# A minibinder for 30S ribosomal protein S9

The target is 30S ribosomal protein S9 from the Microgenomates group.

Target sequence: MPSTSSKTGKIHSFAAGRRKSSVASVRLMPAKEDWIINNKKFTDYFNMPGAKVRYEKPFEVTKTLGKYSVSVRANGGGQTGQLDAVVLGISRALVELKADYKTLLKQEGLLTRDPRTRQRRNVGMAGKSRRKKSSPKR

Starting binder: DDYYYYYKKYLGYIFHQISMLLDKISAKIIKKLKKIAKKLGISMKIVERIEKRINRILLRIDMRFIRILQ

Structure prediction before any mutation:
Amino acid sequence: MPSTSSKTGKIHSFAAGRRKSSVASVRLMPAKEDWIINNKKFTDYFNMPGAKVRYEKPFEVTKTLGKYSVSVRANGGGQTGQLDAVVLGISRALVELKADYKTLLKQEGLLTRDPRTRQRRNVGMAGKSRRKKSSPKR
Amino acid sequence: DDYYYYYKKYLGYIFHQISMLLDKISAKIIKKLKKIAKKLGISMKIVERIEKRINRILLRIDMRFIRILQ
Repeated sequence: MPSTSSKTGKIHSFAAGRRKSSVASVRLMPAKEDWIINNKKFTDYFNMPGAKVRYEKPFEVTKTLGKYSVSVRANGGGQTGQLDAVVLGISRALVELKADYKTLLKQEGLLTRDPRTRQRRNVGMAGKSRRKKSSPKR
Repeated sequence: DDYYYYYKKYLGYIFHQISMLLDKISAKIIKKLKKIAKKLGISMKIVERIEKRINRILLRIDMRFIRILQ
């Protein structure tokens, strides 16, 4: 049984974020413990000045800062790319906890489009297959 | 019928617990490897390479768990 009490541990979420070659898996749990990434503290792993503002932003937007503990595993890319992946993963994990957060996080750009799955062409306007005669051919 | 809903919720708890357990086990293994490498004078770069490989494997497992839960 995942829970023997109805008071705590009822809400966990597990989501992923991707940015460029960086991937992160994010676990949220309702605890007030240190946030961990790759078995290190977030502050030790992301020690550049603006990082804390960025990874706390999803919790600020949803007014849940201090309510959850974060545990992350990340790989690929550099620290900046991994930070981006982590922020996206946190945002998605919050949406999994409560769908109402989706609108808030989207407005702040924290649920911006998934990494682009196709390159923009240097000519033409179709991000999709061509359709209908409104697209010029030459 | 609510069995599918509870199945996903219960499975999520299991995957979450397994992922955390794997983190703890890997951390202990890496800690021991670092101790042994230091004692034998082995380059810490070798241990770091092993740590990165383990992390990649465990992340792949996490991604499979997440995909199943979706």

All structures and outcomes here are computed predictions, not measurements.

## Trial 1

After Ala27Leu and Leu58Ser, how well does the binder bind?

Result: About as well as before, by prediction, so the starting sequence remains the working design. Leu27 still touches target Asn39, and the smaller Ser58 still reaches target Arg73, suggesting some freedom in size at both positions.

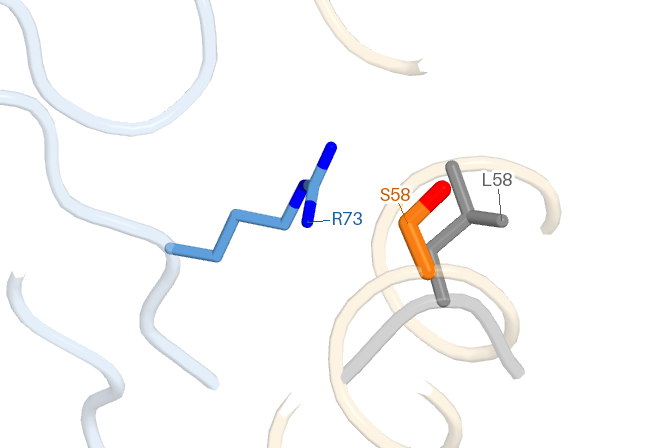
Binder Leu58Ser beside target Arg73, with the old side chain gray, the new one orange and the target blue. Here and below, any dashes link polar atoms that lie close in one sampled model; only those that persist from model to model count as bonds in the text.

## Trial 2

Are Asn55Glu and Ile66Phe favourable for binding?

Result: No, the prediction is unfavourable. Glu55 touches target Asn38, giving up contact with target Arg73 and a hydrogen bond to the target's Ala74 backbone. Phe66 keeps that position's contacts and adds target Ser25, though either substitution could be responsible.

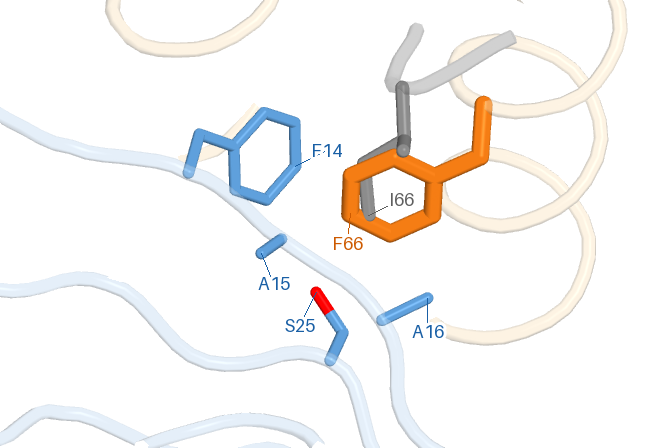
Binder Ile66Phe with target Phe14, Ala15, Ala16 and Ser25.

## Trial 3

Are Phe15Met and Leu59Lys expected to increase affinity?

Result: No, a large decrease is expected. Leu59, on the binder's second helix, rests against target strand residues Val23, Ser25, Arg73, Ala74 and Asn75. Lysine hydrogen-bonds to Asn75 but leaves Ser25 and Ala74, and its charge may be costly to bury. Met15 loses a faint contact with target Phe14.

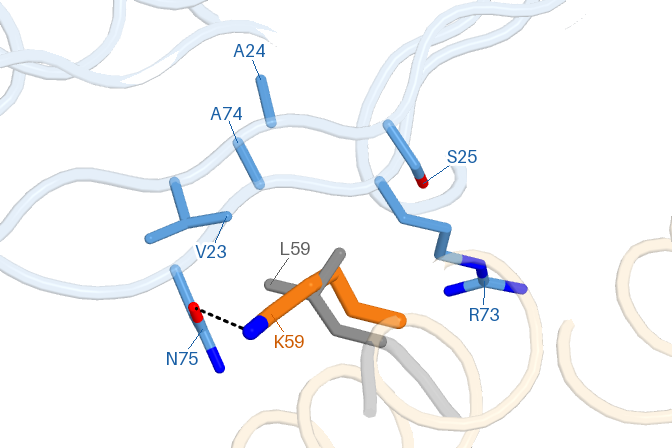
Binder Leu59Lys with target Val23, Ser25, Ala74 and Asn75.

## Trial 4

Could Arg56Leu and Leu59Tyr weaken the interaction?

Result: Yes, it is predicted to weaken greatly. Binder Arg56 only grazes target Asn75 beforehand, whereas Leu59 is well packed. The variant cannot be placed reliably on the target, so contacts offer no explanation.

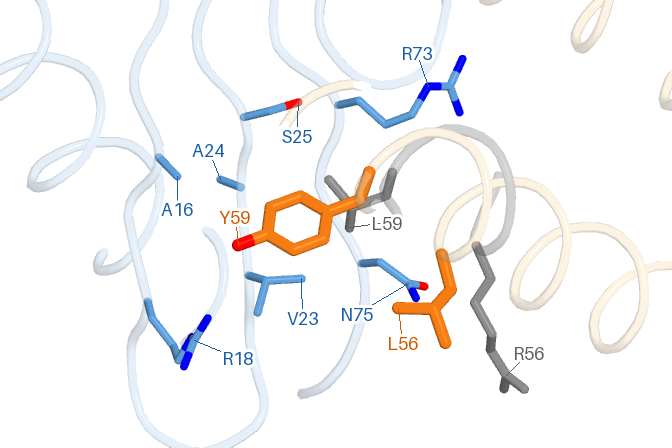
Binder Leu59Tyr and Arg56Leu with target Val23, Ser25 and Asn75.

## Trial 5

What happens to binding with Leu22Gly and Leu59Tyr?

Result: Predicted binding decreases. Tyr59 lies against target Val23, Ala24 and Ser25 and leaves Arg73, Ala74 and Asn75, as though too bulky for leucine's place. Binder position 22 stays peripheral, but glycine may destabilise the first helix.

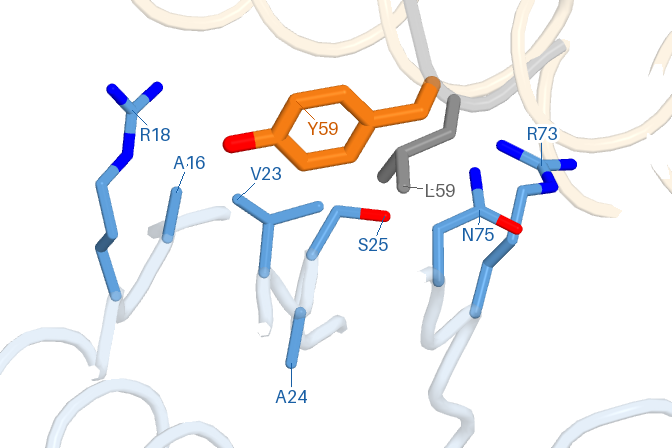
Binder Leu59Tyr with target Val23, Ala24 and Ser25.

## Trial 6

In what direction, if any, do Tyr13Phe and Ile66Met move binding?

Result: Predicted binding stays put, and neither is kept. Phe13 meets target His12 without tyrosine's hydroxyl. Flexible, nonpolar Met66 covers target Phe14, Ala15 and Ala16 as isoleucine does, and also reaches Ser25.

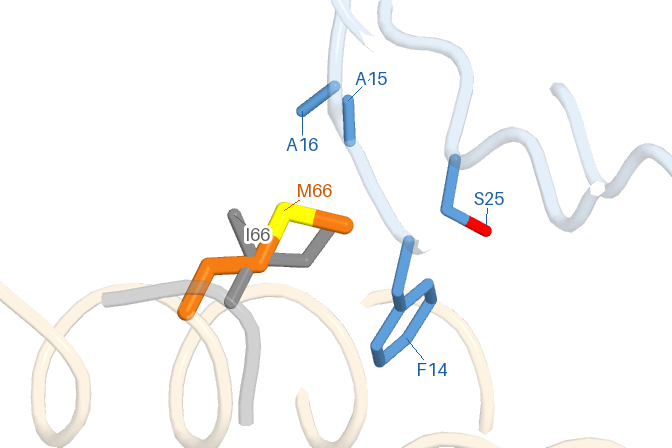
Binder Ile66Met with target Phe14, Ala15, Ala16 and Ser25.

## Trial 7

After Ser19Ile and Asp62His, how well does the binder bind?

Result: Modelled binding is about the same, and the working design stands. Ile19 loses serine's hydrogen bond to target Arg27, and His62 loses salt bridges to target Arg27 and Arg73. Retained packing on target Phe14 and the hydrogen bond to target Ser25 may cushion these losses.

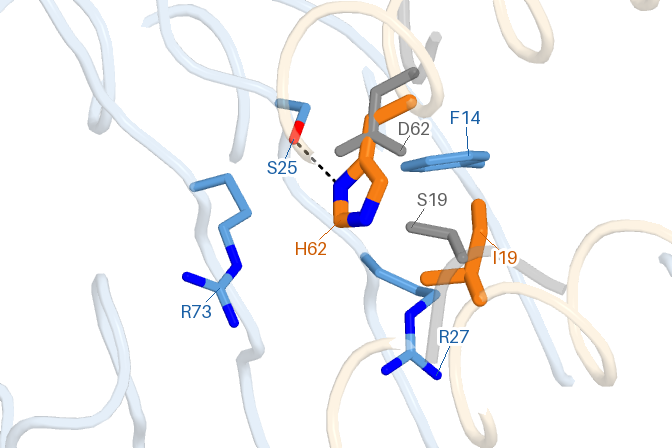
Binder Asp62His and Ser19Ile with target Phe14, Ser25, Arg27 and Arg73.

## Trial 8

Are Lys9Glu and Ile66Leu favourable for binding?

Result: Yes, the prediction is favourable, and both enter the working design. Glu9 brings a complementary charge to the fringe of target Lys7 and Lys10. Leu66 covers the same target residues as isoleucine, while binder Phe15 settles against target Phe14 and binder His16 hydrogen-bonds to the target backbone at Ser13 and Leu28. Neither substitution can be credited alone.

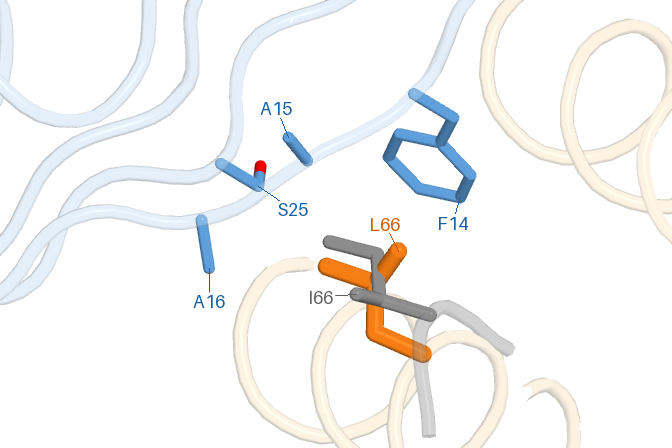
Binder Ile66Leu with target Phe14, Ala15 and Ala16.

## Trial 9

Are Asp23Ser and Leu66Ile expected to increase affinity?

Result: No, a decrease is expected. Ser23 trades salt bridges with target Arg27 and Arg73 for a hydrogen bond to Arg73. Ile66 keeps leucine's partners, but the newly gained contacts of binder Phe15 and His16 disappear.

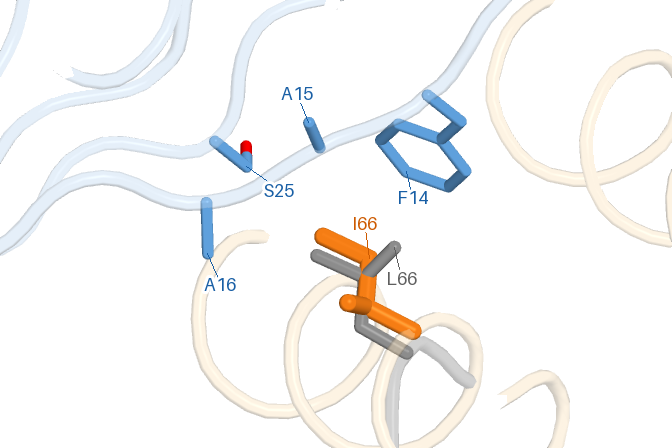
Binder Leu66Ile with target Phe14, Ala15 and Ala16.

## Trial 10

Could Glu9Phe and Leu59Phe weaken the interaction?

Result: Yes, a large loss is predicted. Phe9 leans on target Lys10, but Phe59 loses target Ser25 and Ala74. Being hydrophobic appears insufficient at position 59, where shape probably matters too.

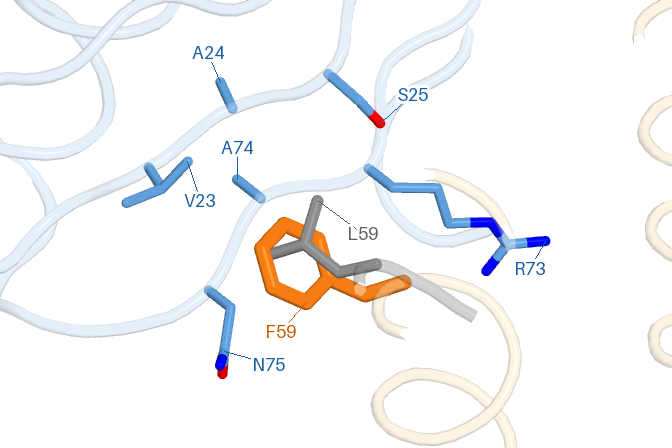
Binder Leu59Phe with target Val23, Ser25, Ala74 and Asn75.

## Trial 11

What happens to binding with Tyr13Phe and Leu66Ile?

Result: Computed binding decreases. Phe13 loses steady contact with target His12. Ile66 still covers target Phe14, Ala15 and Ala16, yet binder Phe15 again leaves Phe14. Isoleucine branches nearer the backbone than leucine, which may alter how the helices sit.

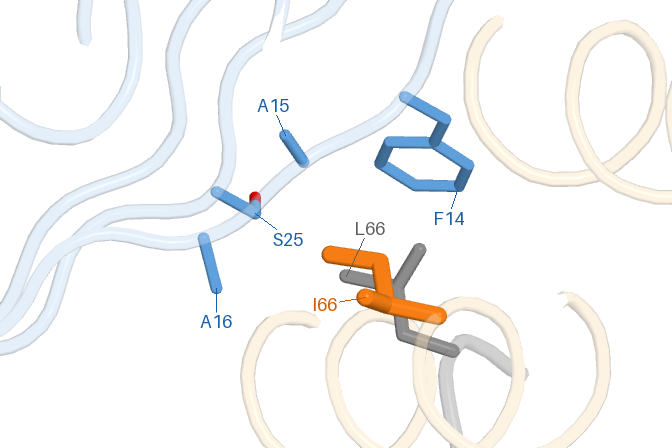
Binder Leu66Ile with target Phe14, Ala15, Ala16 and Ser25.

## Trial 12

In what direction, if any, do Ser19Tyr and Asn55Tyr move binding?

Result: Sharply downward, by prediction. Tyr19 adds hydrogen bonds to target Ser71 and Arg73, while Tyr55 bonds to target Asn39 instead of Arg73 and Ala74. Binder His16 loses its bonds to the target backbone, suggesting that the large rings disturb the wider fit.

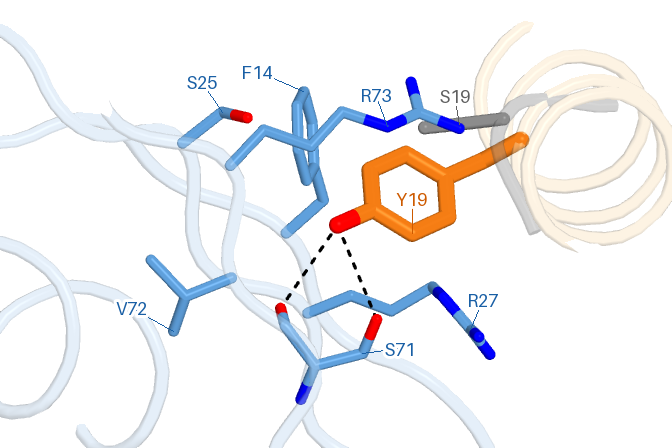
Binder Ser19Tyr with target Phe14, Arg27, Ser71 and Arg73.

## Trial 13

After Asp23Glu and Leu59Glu, how well does the binder bind?

Result: It is predicted to bind far less well. Glu23 keeps the salt bridge to target Arg27 but exchanges the one to Arg73 for a hydrogen bond to target Ser71. Glu59 loses target Ser25 and Ala74, as lysine does, so neither charge seems to suit this site.

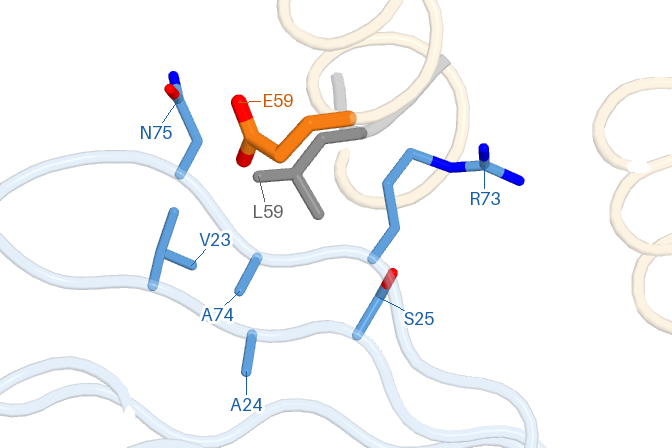
Binder Leu59Glu with target Val23, Ser25, Arg73 and Ala74.

## Trial 14

Are His16Tyr and Gln17Thr favourable for binding?

Result: They are predicted to be neutral and are not kept. Tyr16 lacks histidine's bonds to the target backbone, but its ring lies against target His12, Phe14 and Arg27, perhaps compensating. Thr17 gives up only a glancing contact with His12.

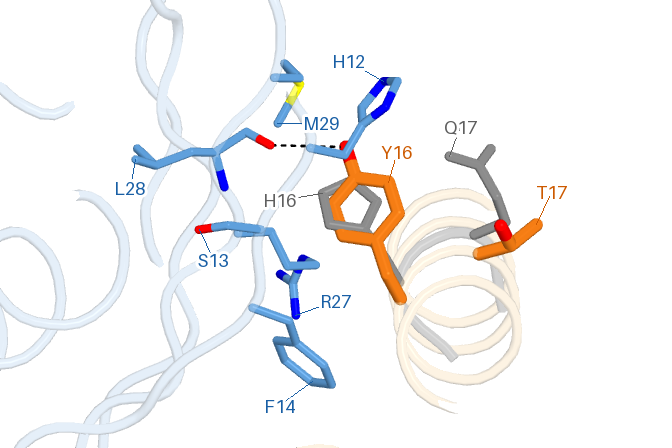
Binder His16Tyr and Gln17Thr with target His12, Phe14 and Arg27.

## Trial 15

Are Asp23Ser and Ser26His expected to increase affinity?

Result: Yes, an increase is expected, and both join the working design. His26 hydrogen-bonds to target Asn39, which serine hardly reaches. Position 23 loses its salt bridges, but target Arg73 gains hydrogen bonds with binder Ser23 and Ser19 and a salt bridge with binder Asp62. Asp23Ser also appears in the unfavourable trial 9, so its companion seems to matter.

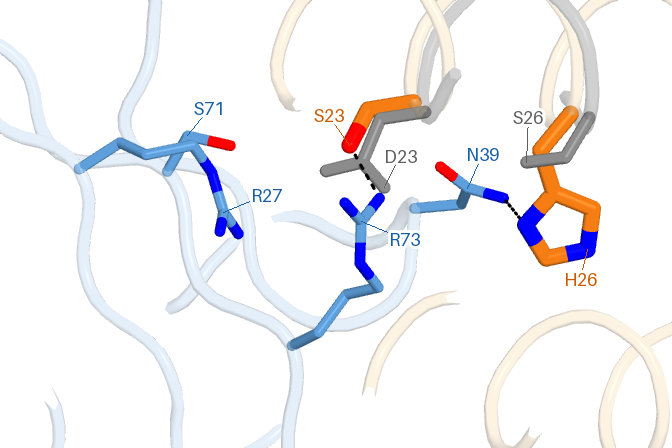
Binder Asp23Ser and Ser26His with target Arg27, Asn39 and Arg73.

## Trial 16

Could Leu58Glu and Leu66Ile weaken the interaction?

Result: Yes, the modelled interaction is far weaker. Glu58 gains a salt bridge to target Arg73 and Ile66 keeps leucine's partners, but binder Phe15 and His16 both leave target Phe14. The added charge pair apparently cannot offset the lost packing.

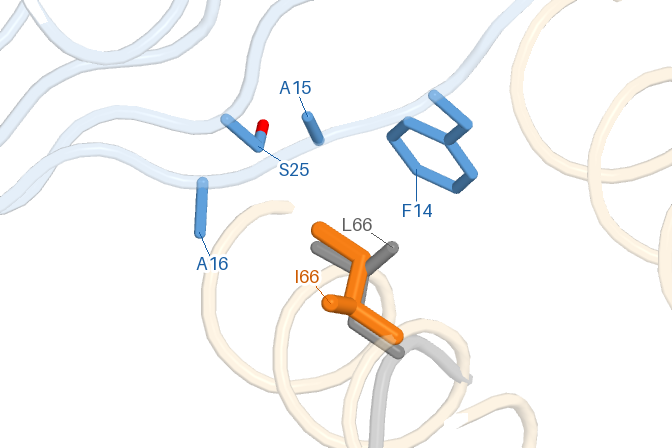
Binder Leu66Ile beside target Phe14, Ala15 and Ala16.

## Trial 17

What happens to binding with Ser19Gln and Lys24Glu?

Result: Predicted binding falls steeply. Gln19 still hydrogen-bonds to target Arg27 but loses serine's bonds to target Arg73. Glu24 loses lysine's faint contact with target Glu33 and may repel it. Binder Phe15 and His16 again leave target Phe14.

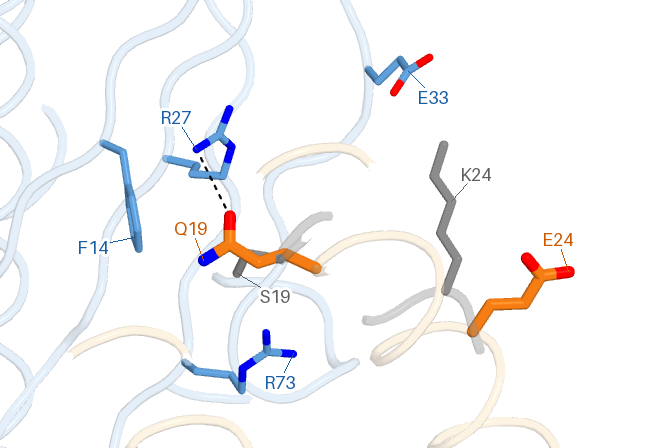
Binder Ser19Gln and Lys24Glu with target Phe14, Arg27, Glu33 and Arg73.

## Trial 18

In what direction, if any, do Met20Tyr and Glu51Leu move binding?

Result: Computed binding moves far downward. Binder Met20 spans target Arg27, Met29 and Ser71, whereas tyrosine, perhaps too rigid, meets only Met29. Leu51 loses marginal contacts with target Asn38 and Asn39.

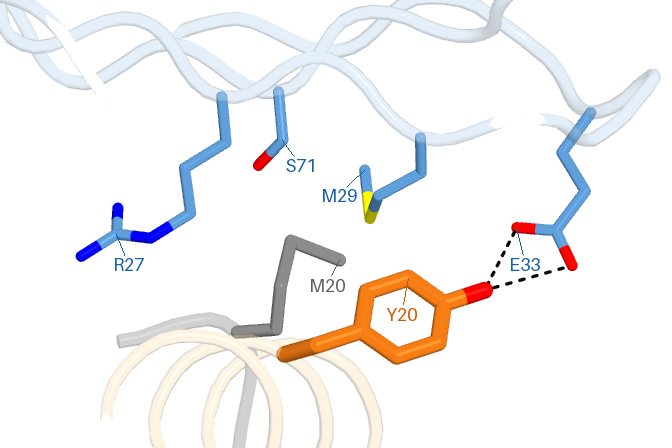
Binder Met20Tyr with target Arg27, Met29 and Ser71.

## Trial 19

After Ala27Lys and Leu66Ile, how well does the binder bind?

Result: Less well than before, by prediction. Lys27, like alanine, only brushes target Asn39. Ile66 keeps the local contacts, but as with every return to isoleucine, binder Phe15 comes away from target Phe14.

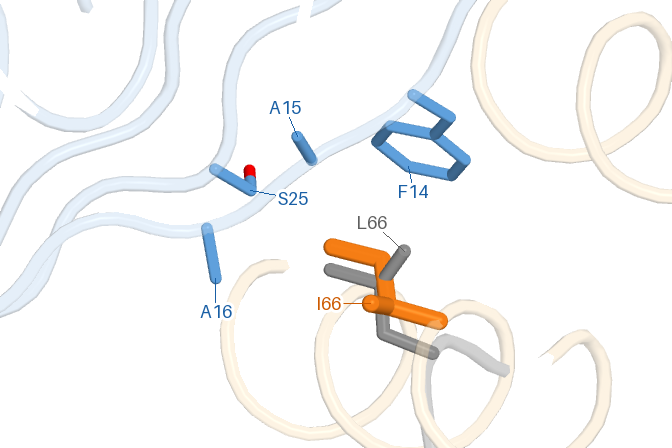
Binder Leu66Ile near target Phe14, Ala15 and Ala16.

## The final design and what the predictions favour

The best design comes from trial 15. It carries Lys9Glu, Asp23Ser, Ser26His and Ile66Leu, and is predicted to bind far better than the start.

Final binder: DDYYYYYKEYLGYIFHQISMLLSKIHAKIIKKLKKIAKKLGISMKIVERIEKRINRILLRIDMRFLRILQ

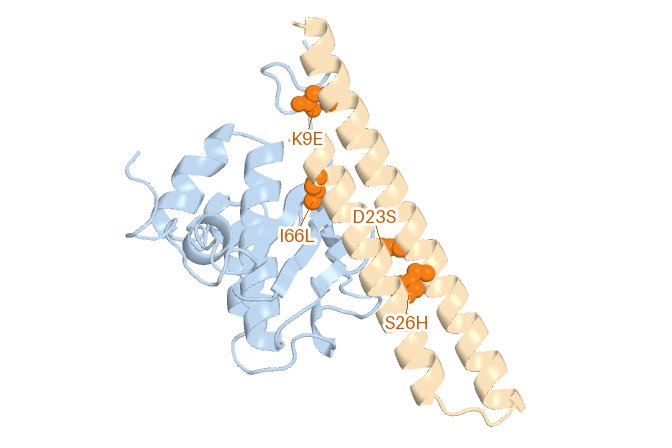
The final complex, with the target pale blue, the binder pale orange and side chains that differ from the start as orange spheres.

The predictions favour closely fitted packing on the target's strands, although paired substitutions make each positional preference an inference. On the binder's second helix, they favour leucine at 59, against target Val23, Ser25 and Arg73 to Asn75, and leucine over isoleucine at 66, against target Phe14 to Ala16. On the first helix, they favour rings at 15 and 16 near target Phe14, and flexible methionine at 20.

Around target Arg27 and Arg73, compact polar binder residues fit well: Ser19, Ser23, Asn55 and Asp62, though Ile19 with His62 is tolerated. At the edges, binder Glu9 pairs with target Lys10, and binder His26 with target Asn39.

The predictions argue against charged or aromatic residues at binder position 59 and, more tentatively, against tyrosine at 19, 20 or 55, glutamine at 19 and glutamate at 55 or 58. They do not favour gaining a hydrogen bond or salt bridge at the expense of the surrounding fit.